# Side-chain swaps in a nanobody designed against a Chitinophagaceae NTPase

Target, an NTPase from Chitinophagaceae: MSIVIFSMPVHSGKTTLLMHWCKQQKNVQGILMPDINGQRMFLNIATQQIFPAQCMDSNTNKELISIGKYYFFADTFKKANNILLQALGANPEWLVIDEIGKLELQGKGFYESVKLIIDYYRNSDRKLLLVVRDSLVKEVVDFFGVKHFALIHKL

Starting nanobody (VHH), numbered sequentially along the chain: QVQLVESGGGSVQAGGSLRLSCAASGSISDILAVGWFRQAPGKEREGVAALNLMGGGTYYADSVKGRFTVSLDNAKNTVYLQMNSLKPEDTALYYCAARTEPFDGDDFFGGMNYWGQGTQVTVSA

A model of the two together, with the target as the first chain:
Amino acid sequence: MSIVIFSMPVHSGKTTLLMHWCKQQKNVQGILMPDINGQRMFLNIATQQIFPAQCMDSNTNKELISIGKYYFFADTFKKANNILLQALGANPEWLVIDEIGKLELQGKGFYESVKLIIDYYRNSDRKLLLVVRDSLVKEVVDFFGVKHFALIHKL
Amino acid sequence: QVQLVESGGGSVQAGGSLRLSCAASGSISDILAVGWFRQAPGKEREGVAALNLMGGGTYYADSVKGRFTVSLDNAKNTVYLQMNSLKPEDTALYYCAARTEPFDGDDFFGGMNYWGQGTQVTVSA
């Protein structure tokens, strides 16, 4: 199975598990989304650069994307999508996308890159790790047309 | 806490080779990147070569590409810098450094938070 969905309950120390798992693999690229001091961040696996995803300032003039009570920077999501497309071109052993959720189901967030990446990995010798909450797995696979995948609850 | 100890420095004629070693100890499971840096007299410290231990991959300064190779021996928790075709311009104090957290810069050599004491490399004409 080239597409692997990692699913787990919320609030489970997910970032630490993913970073440790990455160190055990031969070659990994992609995006992780750690929470640091209550703010969601993007982490570029290839460069180890961290940068803000969630906007914490209600008075910003920057373009925002919202879901529920949360606001995200449109420009850093665009940067994160570009990183994912660059990672796809590098053809790593694993490409990791943390996390696919409600934003992507609305055609926002990682949607543009993920749609292309899933299509590529349907027939790849390489592996895609999608991180998805337990409650959203069925919706995500239906929405993106993922018919052949492995579902795991532990890394 | 991470401790880094360099070894393998010395004197060599131009065109020669040396291999530097960086032995890591302490909380080594926290290390995300290891790099080699150098500082020549009167110059600023510069990044030379580095390993990404989270996702894999290597980084090199343009001045050493094709001549230097960085590698890891997991069993010994040791990072090596193989230096070939050495030039007098490579004369410097060489440091091993490590990073244990992601950083907010865009230069892979940035954000190093643990440093060794350095080992001298001298290349004579």

All structures and binding outcomes described here were predicted by computation, and none was measured.

## 1. Gly56 to His

In the starting design, the first baseline, binder Gly56 in CDR2 only grazed target Lys26. Swapping it for His greatly reduced predicted binding.

The histidine lay against target Lys23, Gln25 and Lys26 and hydrogen-bonded to the backbone of the first two. However, the backbone hydrogen bond between binder Gly55 and target Val28 was lost, which probably outweighed these gains.

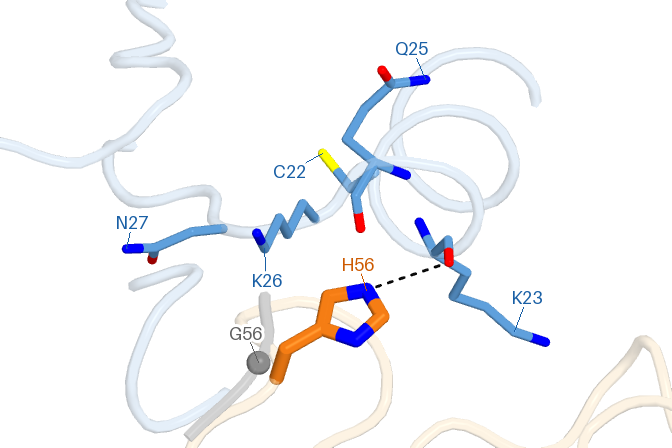
Gly56 to His near target Lys23, Gln25 and Lys26, with the old residue in gray, the new side chain in orange and target residues in blue. Dashes in these pictures mark polar contacts in a single prediction; the text follows the consensus of the predictions, so the two can differ.

## 2. Gly55 to His

This candidate put His in place of binder Gly55, the backbone partner of target Val28. Predicted affinity decreased sharply.

No reliable binding arrangement emerged. Glycine fits tight spaces and allows unusual backbone angles, and either property may have been needed to reach the target strand.

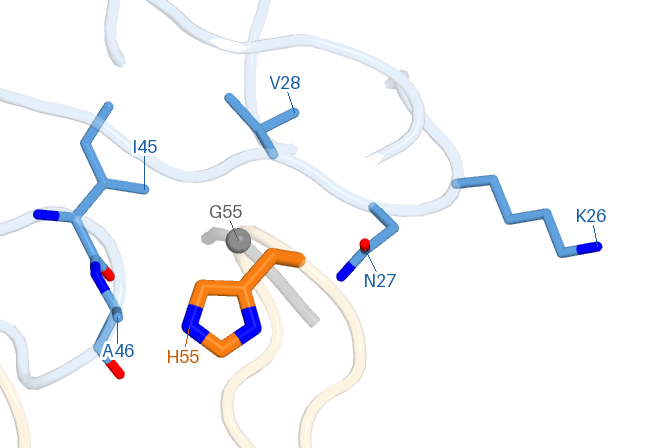
Gly55 to His, overlaid on the baseline pose near target Asn27, Val28 and Ile45.

## 3. Ala33 to Ile and Arg99 to Thr

Both swaps concerned target Gln48, which binder Ala33 in CDR1 touched lightly and binder Arg99 in CDR3 held by a hydrogen bond. The candidate was far inferior to the baseline by the score.

The nanobody could not be placed with confidence. Ile may have crowded the glutamine, or Thr may have been too short to reach it.

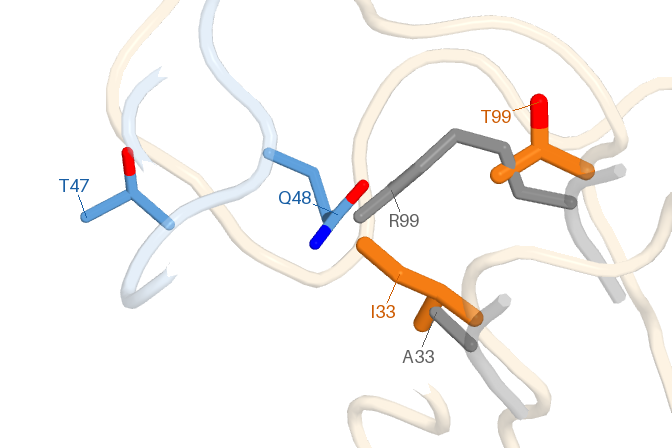
Ala33 to Ile and Arg99 to Thr, with target Thr47 and Gln48.

## 4. Gly55 to Lys

Binder Gly55, bonded through its backbone to target Val28, was swapped for long, positively charged Lys. Predicted binding was greatly reduced.

The complex again had no dependable geometry. A flexible chain had fared like the histidine ring, suggesting that the difficulty lay in having a side chain here at all.

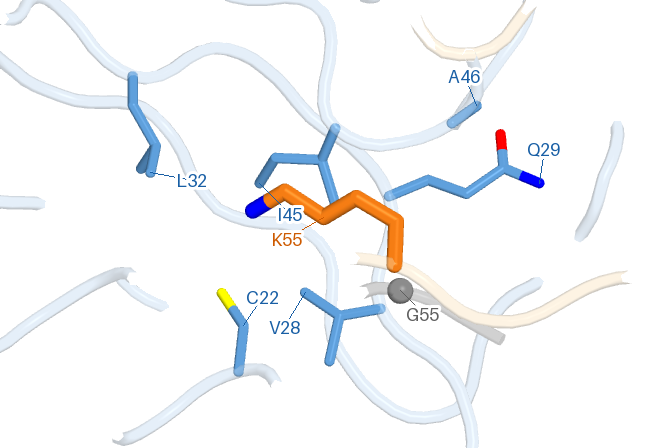
Gly55 to Lys, superimposed on the baseline pose beside target Cys22, Val28 and Ile45.

## 5. Gly55 to Asn and Tyr59 to Trp

These CDR2 swaps replaced two binder residues that hydrogen-bonded to the target backbone, Gly55 at Val28 and Tyr59 at Ala46. A large decrease in predicted affinity followed.

The binding mode was uncertain. Trp lacks the tyrosine hydroxyl that probably made the bond, but losing Gly55 could have been enough on its own.

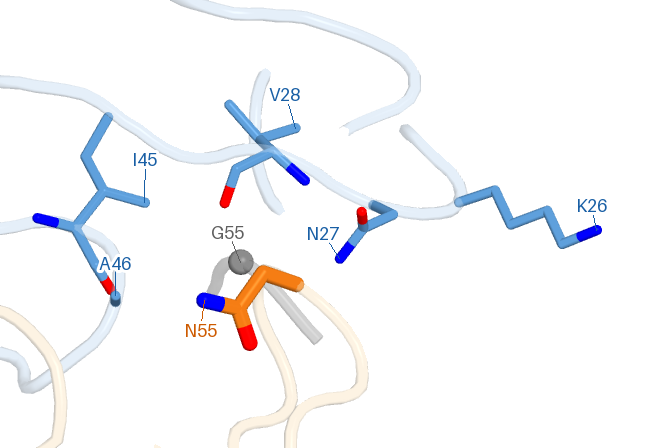
Gly55 to Asn, laid over the baseline pose near target Val28, Ile45 and Ala46.

## 6. Gly55 to Ser and Phe108 to Tyr

Ser replaced binder Gly55 opposite target Val28, while Tyr added a hydroxyl to binder Phe108, a CDR3 residue resting on target Thr47 and Gln48. By the score, the pair was far inferior.

No trustworthy complex was predicted. Even serine may have been too much for position 55, although its effect could not be separated from that of the tyrosine.

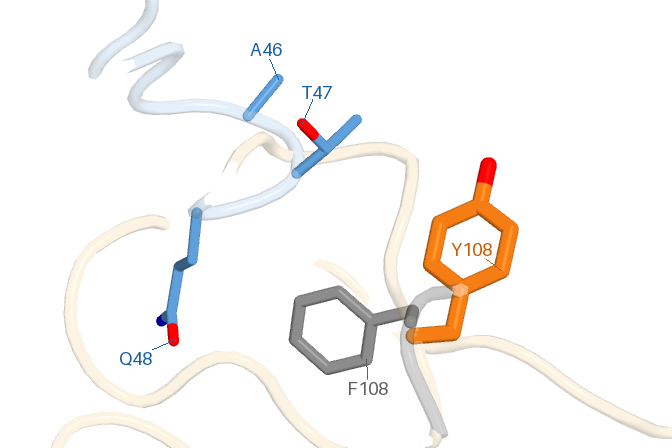
Phe108 to Tyr, overlaid on the baseline pose with target Ala46, Thr47 and Gln48.

## 7. Leu53 to Lys and Asp106 to Lys

Binder Leu53 in CDR2 brushed target Lys23 and Gln48, and binder Asp106 in CDR3 just reached target Gln49. Changing both to Lys reduced predicted binding severely.

The nanobody's position was left unresolved. Repulsion near target Lys23 was one possibility, but the faint original contacts did not explain so large a loss.

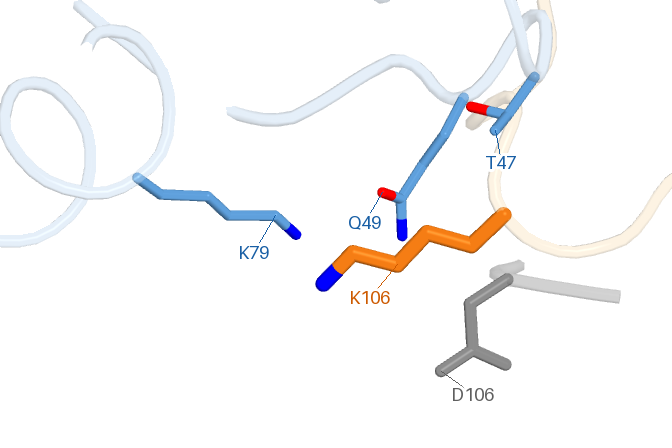
Asp106 to Lys, superimposed on the baseline pose near target Thr47, Gln49 and Lys79.

## 8. Leu53 to Asp and Asp106 to Asn

Binder Leu53, at the fringe of target Lys23 and Gln48, now became acidic, and binder Asp106, beside target Gln49, became neutral. Predicted affinity decreased steeply.

There was again no convincing placement. With opposite charges at position 53 faring alike, simple repulsion seemed insufficient. The leucine may have supported the shape of CDR2, though both candidates also lost Asp106.

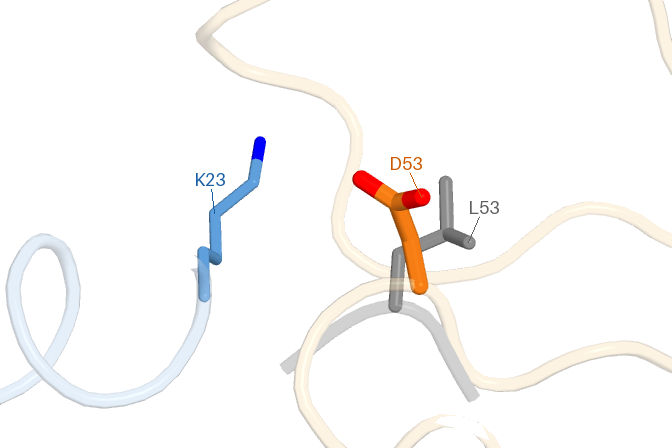
Leu53 to Asp, laid over the baseline pose beside target Lys23.

## 9. Asn52 to Leu and Pro102 to Tyr

Binder Asn52 in CDR2 hydrogen-bonded to the backbone of target Ile45 and Ala46, and both bonded to and leaned on Gln48. Binder Pro102 in CDR3 covered target Met19, Leu43 and Ile50. With Leu and Tyr in their respective places, the candidate was far inferior by the score.

Its interface could not be modelled reliably. Leu resembles Asn in size but makes no side-chain hydrogen bonds, a plausible cause to which the bulky Tyr may have added.

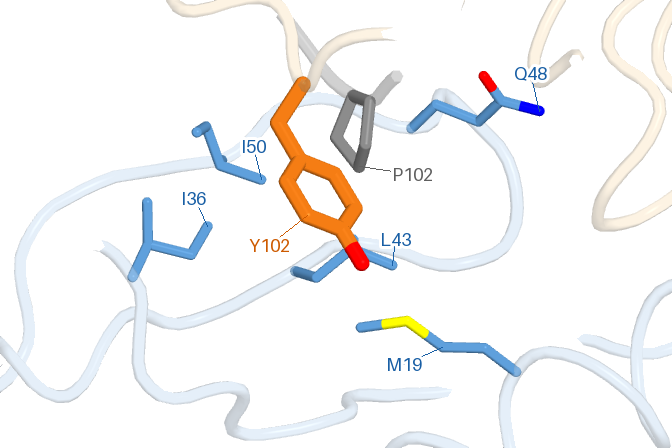
Pro102 to Tyr among target Met19, Ile36, Leu43 and Ile50.

## 10. Pro102 to Tyr and Asp104 to Ile

Tyr again replaced binder Pro102 on target Met19, Leu43 and Ile50, while Ile replaced binder Asp104, which skimmed Ile50. Predicted binding was reduced, and the starting design remained the baseline.

The tyrosine kept the proline's partners and reached target Ile36, binder Ile104 settled against target Ile50, and binder Asp106 gained a hydrogen bond to target Gln49. These additions did not explain the decline. Losing proline's rigidity or the aspartate's charge may have cost more than they supplied.

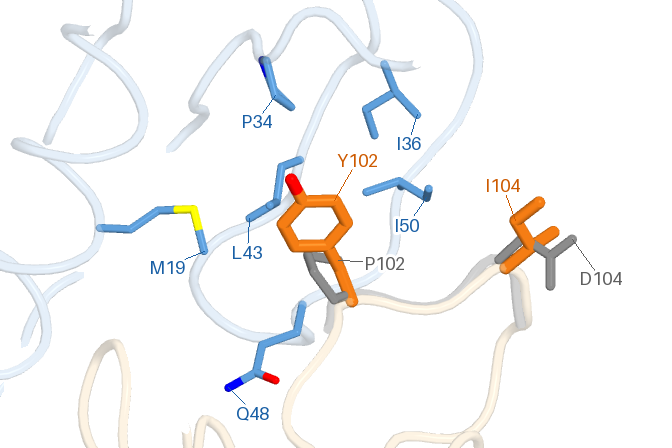
Pro102 to Tyr and Asp104 to Ile, with target Met19, Ile36, Leu43 and Ile50.

## 11. Ile31 to Leu and Met54 to Leu

Binder Ile31 in CDR1 used its backbone to hydrogen-bond to target Lys23, and binder Met54 in CDR2 lay against target Met19, Leu43, Ile45 and Gln48. With both swapped for Leu, predicted affinity increased, and this candidate became the baseline.

Leu31 kept the backbone bond. Leu54 exchanged target Leu43 for Cys22 and added a backbone-to-backbone bond with Lys23, while binder Asn52 stopped leaning on target Gln48. Leucine, less flexible than methionine, may have suited this hydrophobic patch better, but neither swap was tested alone.

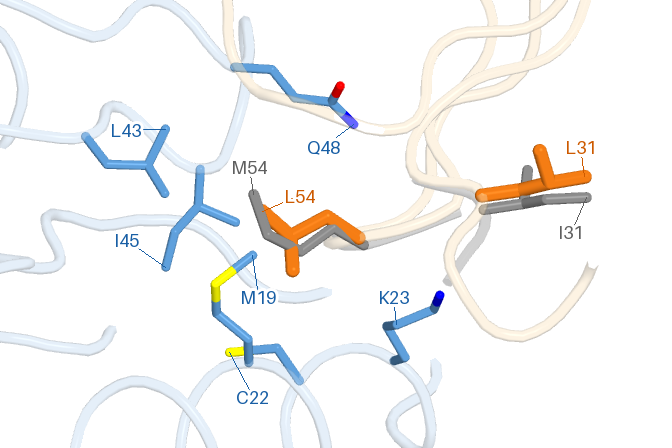
Met54 to Leu and Ile31 to Leu, with target Met19, Cys22, Lys23 and Ile45.

## 12. Gly105 to Arg and Phe108 to Trp

Two binder CDR3 residues were enlarged: Gly105, whose backbone hydrogen-bonded to target Gln49, and Phe108, which sat on target Thr47 and Gln48. The result was far inferior to the new baseline by the score.

Trp kept the phenylalanine's partners and binder Asp106 met target Thr47, but Arg105 made only glancing contact with Gln49. Binder Leu54 also lost its bond to target Lys23, and binder Phe103 its packing against target Gln48. The added bulk may have shifted the interface.

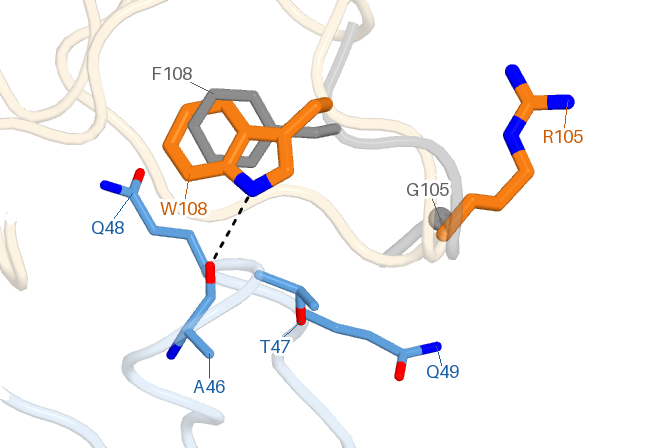
Phe108 to Trp and Gly105 to Arg beside target Thr47, Gln48 and Gln49.

## 13. Gly55 to Glu

Negatively charged Glu replaced binder Gly55, still paired with the backbone of target Val28. Predicted binding was heavily reduced.

No credible docking arrangement was found. His, Lys and Glu had each done this as single swaps, pointing to space or backbone shape more than charge.

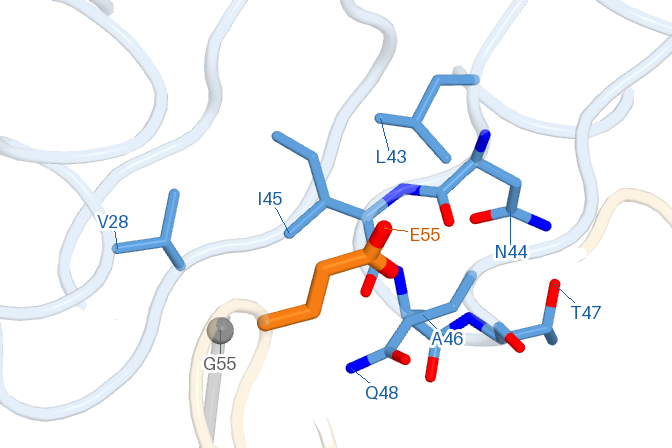
Gly55 to Glu, overlaid on the baseline pose near target Val28, Ile45 and Ala46.

## 14. Ala33 to Thr

Binder Ala33, in slight contact with target Gln48, was swapped for the branched, polar Thr. The decrease in predicted affinity was large.

Thr formed a hydrogen bond to Gln48, but the backbone bond between binder Leu54 and target Lys23 disappeared. A branched side chain may have crowded neighbouring loops, which would also fit the Ile in candidate 3. An extra hydrogen bond was no guarantee of a better prediction.

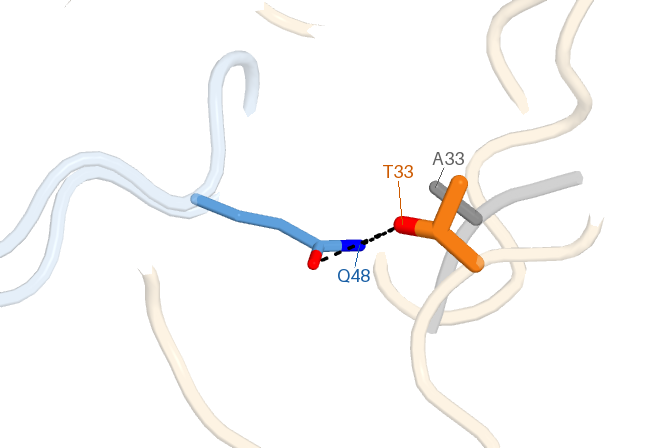
Ala33 to Thr next to target Gln48.

## 15. Phe103 to Ile

Binder Phe103 in CDR3 paired its backbone with those of target Gln48 and Ile50, and also rested against Gln48. Swapping it for Ile improved predicted binding, and the swap joined the baseline.

Both backbone bonds survived. Position 103 no longer packed against Gln48, while binder Asn52 did so again. Isoleucine branches close to the backbone and favors extended conformations, so it may have steadied the pairing with the target strand.

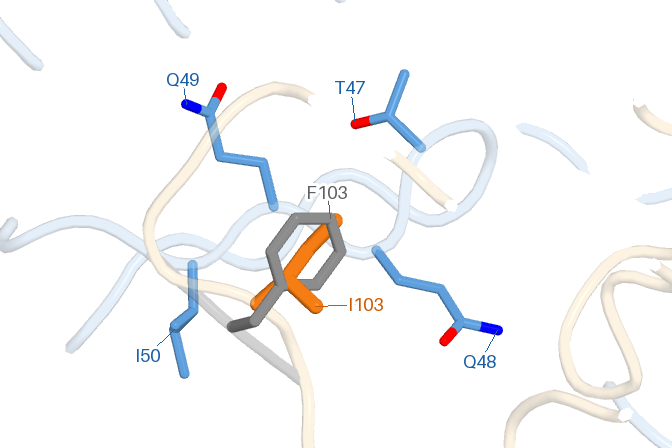
Phe103 to Ile alongside target Gln48, Gln49 and Ile50.

## 16. Leu54 to Gln

In this baseline, binder Leu54 nestled against target Met19, Cys22 and Ile45. A swap to Gln made the candidate far inferior by the score.

The prediction gave no reliable interface. Met and Leu had both offered this patch a nonpolar surface, whereas an amide would probably have shed water without finding replacement hydrogen bonds.

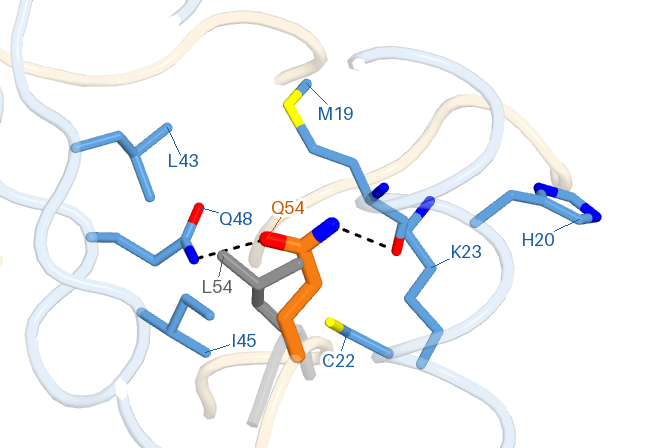
Leu54 to Gln among target Met19, Cys22, Leu43 and Ile45.

## 17. Arg99 to Ala

Binder Arg99, hydrogen-bonded to target Gln48, was trimmed to Ala. Predicted affinity decreased greatly, and the baseline stood.

Alanine made no consistent contact with the target. Arginine's reach and hydrogen bond therefore seemed important, in keeping with the short Thr in candidate 3.

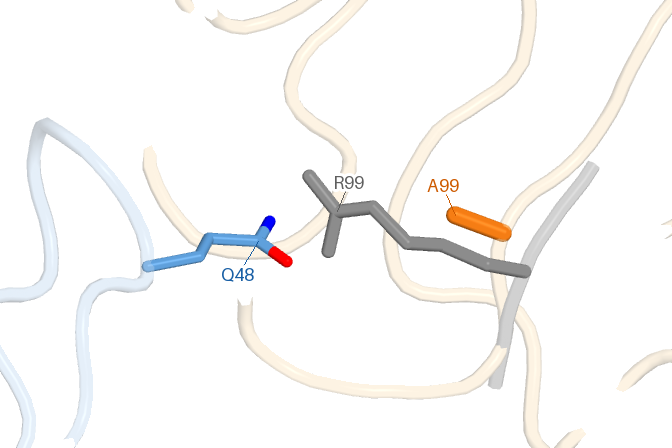
Arg99 to Ala, with target Gln48.

## What the predictions favor

The best design was candidate 15, carrying Ile31 to Leu, Met54 to Leu and Phe103 to Ile. It was far superior to the start by the score, and its interface was predicted with confidence.

Final sequence: QVQLVESGGGSVQAGGSLRLSCAASGSISDLLAVGWFRQAPGKEREGVAALNLLGGGTYYADSVKGRFTVSLDNAKNTVYLQMNSLKPEDTALYYCAARTEPIDGDDFFGGMNYWGQGTQVTVSA

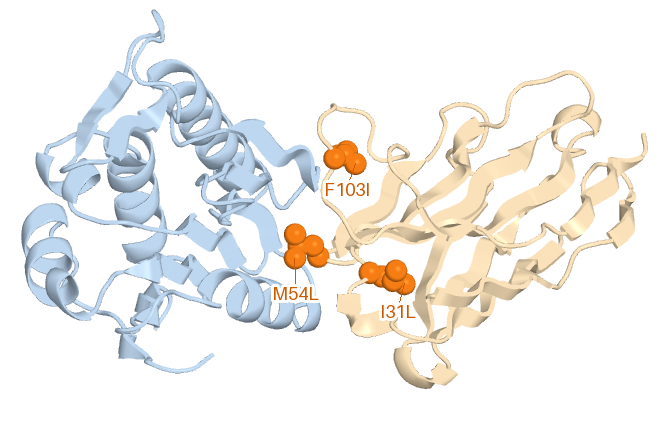
The whole final complex, with the target in pale blue, the binder in pale orange and side chains that differ from the start as orange spheres.

Much of the modelled interface used the binder's backbone. Ser29 and Leu31 hydrogen-bonded to target Lys23, Leu32 to target Gln48, Gly55 to target Val28, Ile103 to target Gln48 and Ile50, and Gly105 to target Gln49. The predictions favor residues that appear to preserve this geometry: Gly at binder positions 55 and 56, small Ala at 33, and Ile over Phe at 103.

They also favor a nonpolar side chain such as Leu at binder position 54, facing target Met19, Cys22 and Ile45, and a long hydrogen-bond donor, Arg, at 99 for target Gln48. With less certainty, because these changed only in pairs, they support keeping binder Asn52 and Tyr59 as polar partners for the target's Ile45–Ala46 loop, Pro102 against target Leu43 and Ile50, Phe108 against target Thr47 and Gln48, and binder Leu53, Gly105 and Asp106.

The changes to avoid, by these predictions, are side chains on the two CDR2 glycines, branching at 33, polarity at 54, a short residue at 99, and new contacts gained at the expense of existing backbone hydrogen bonds.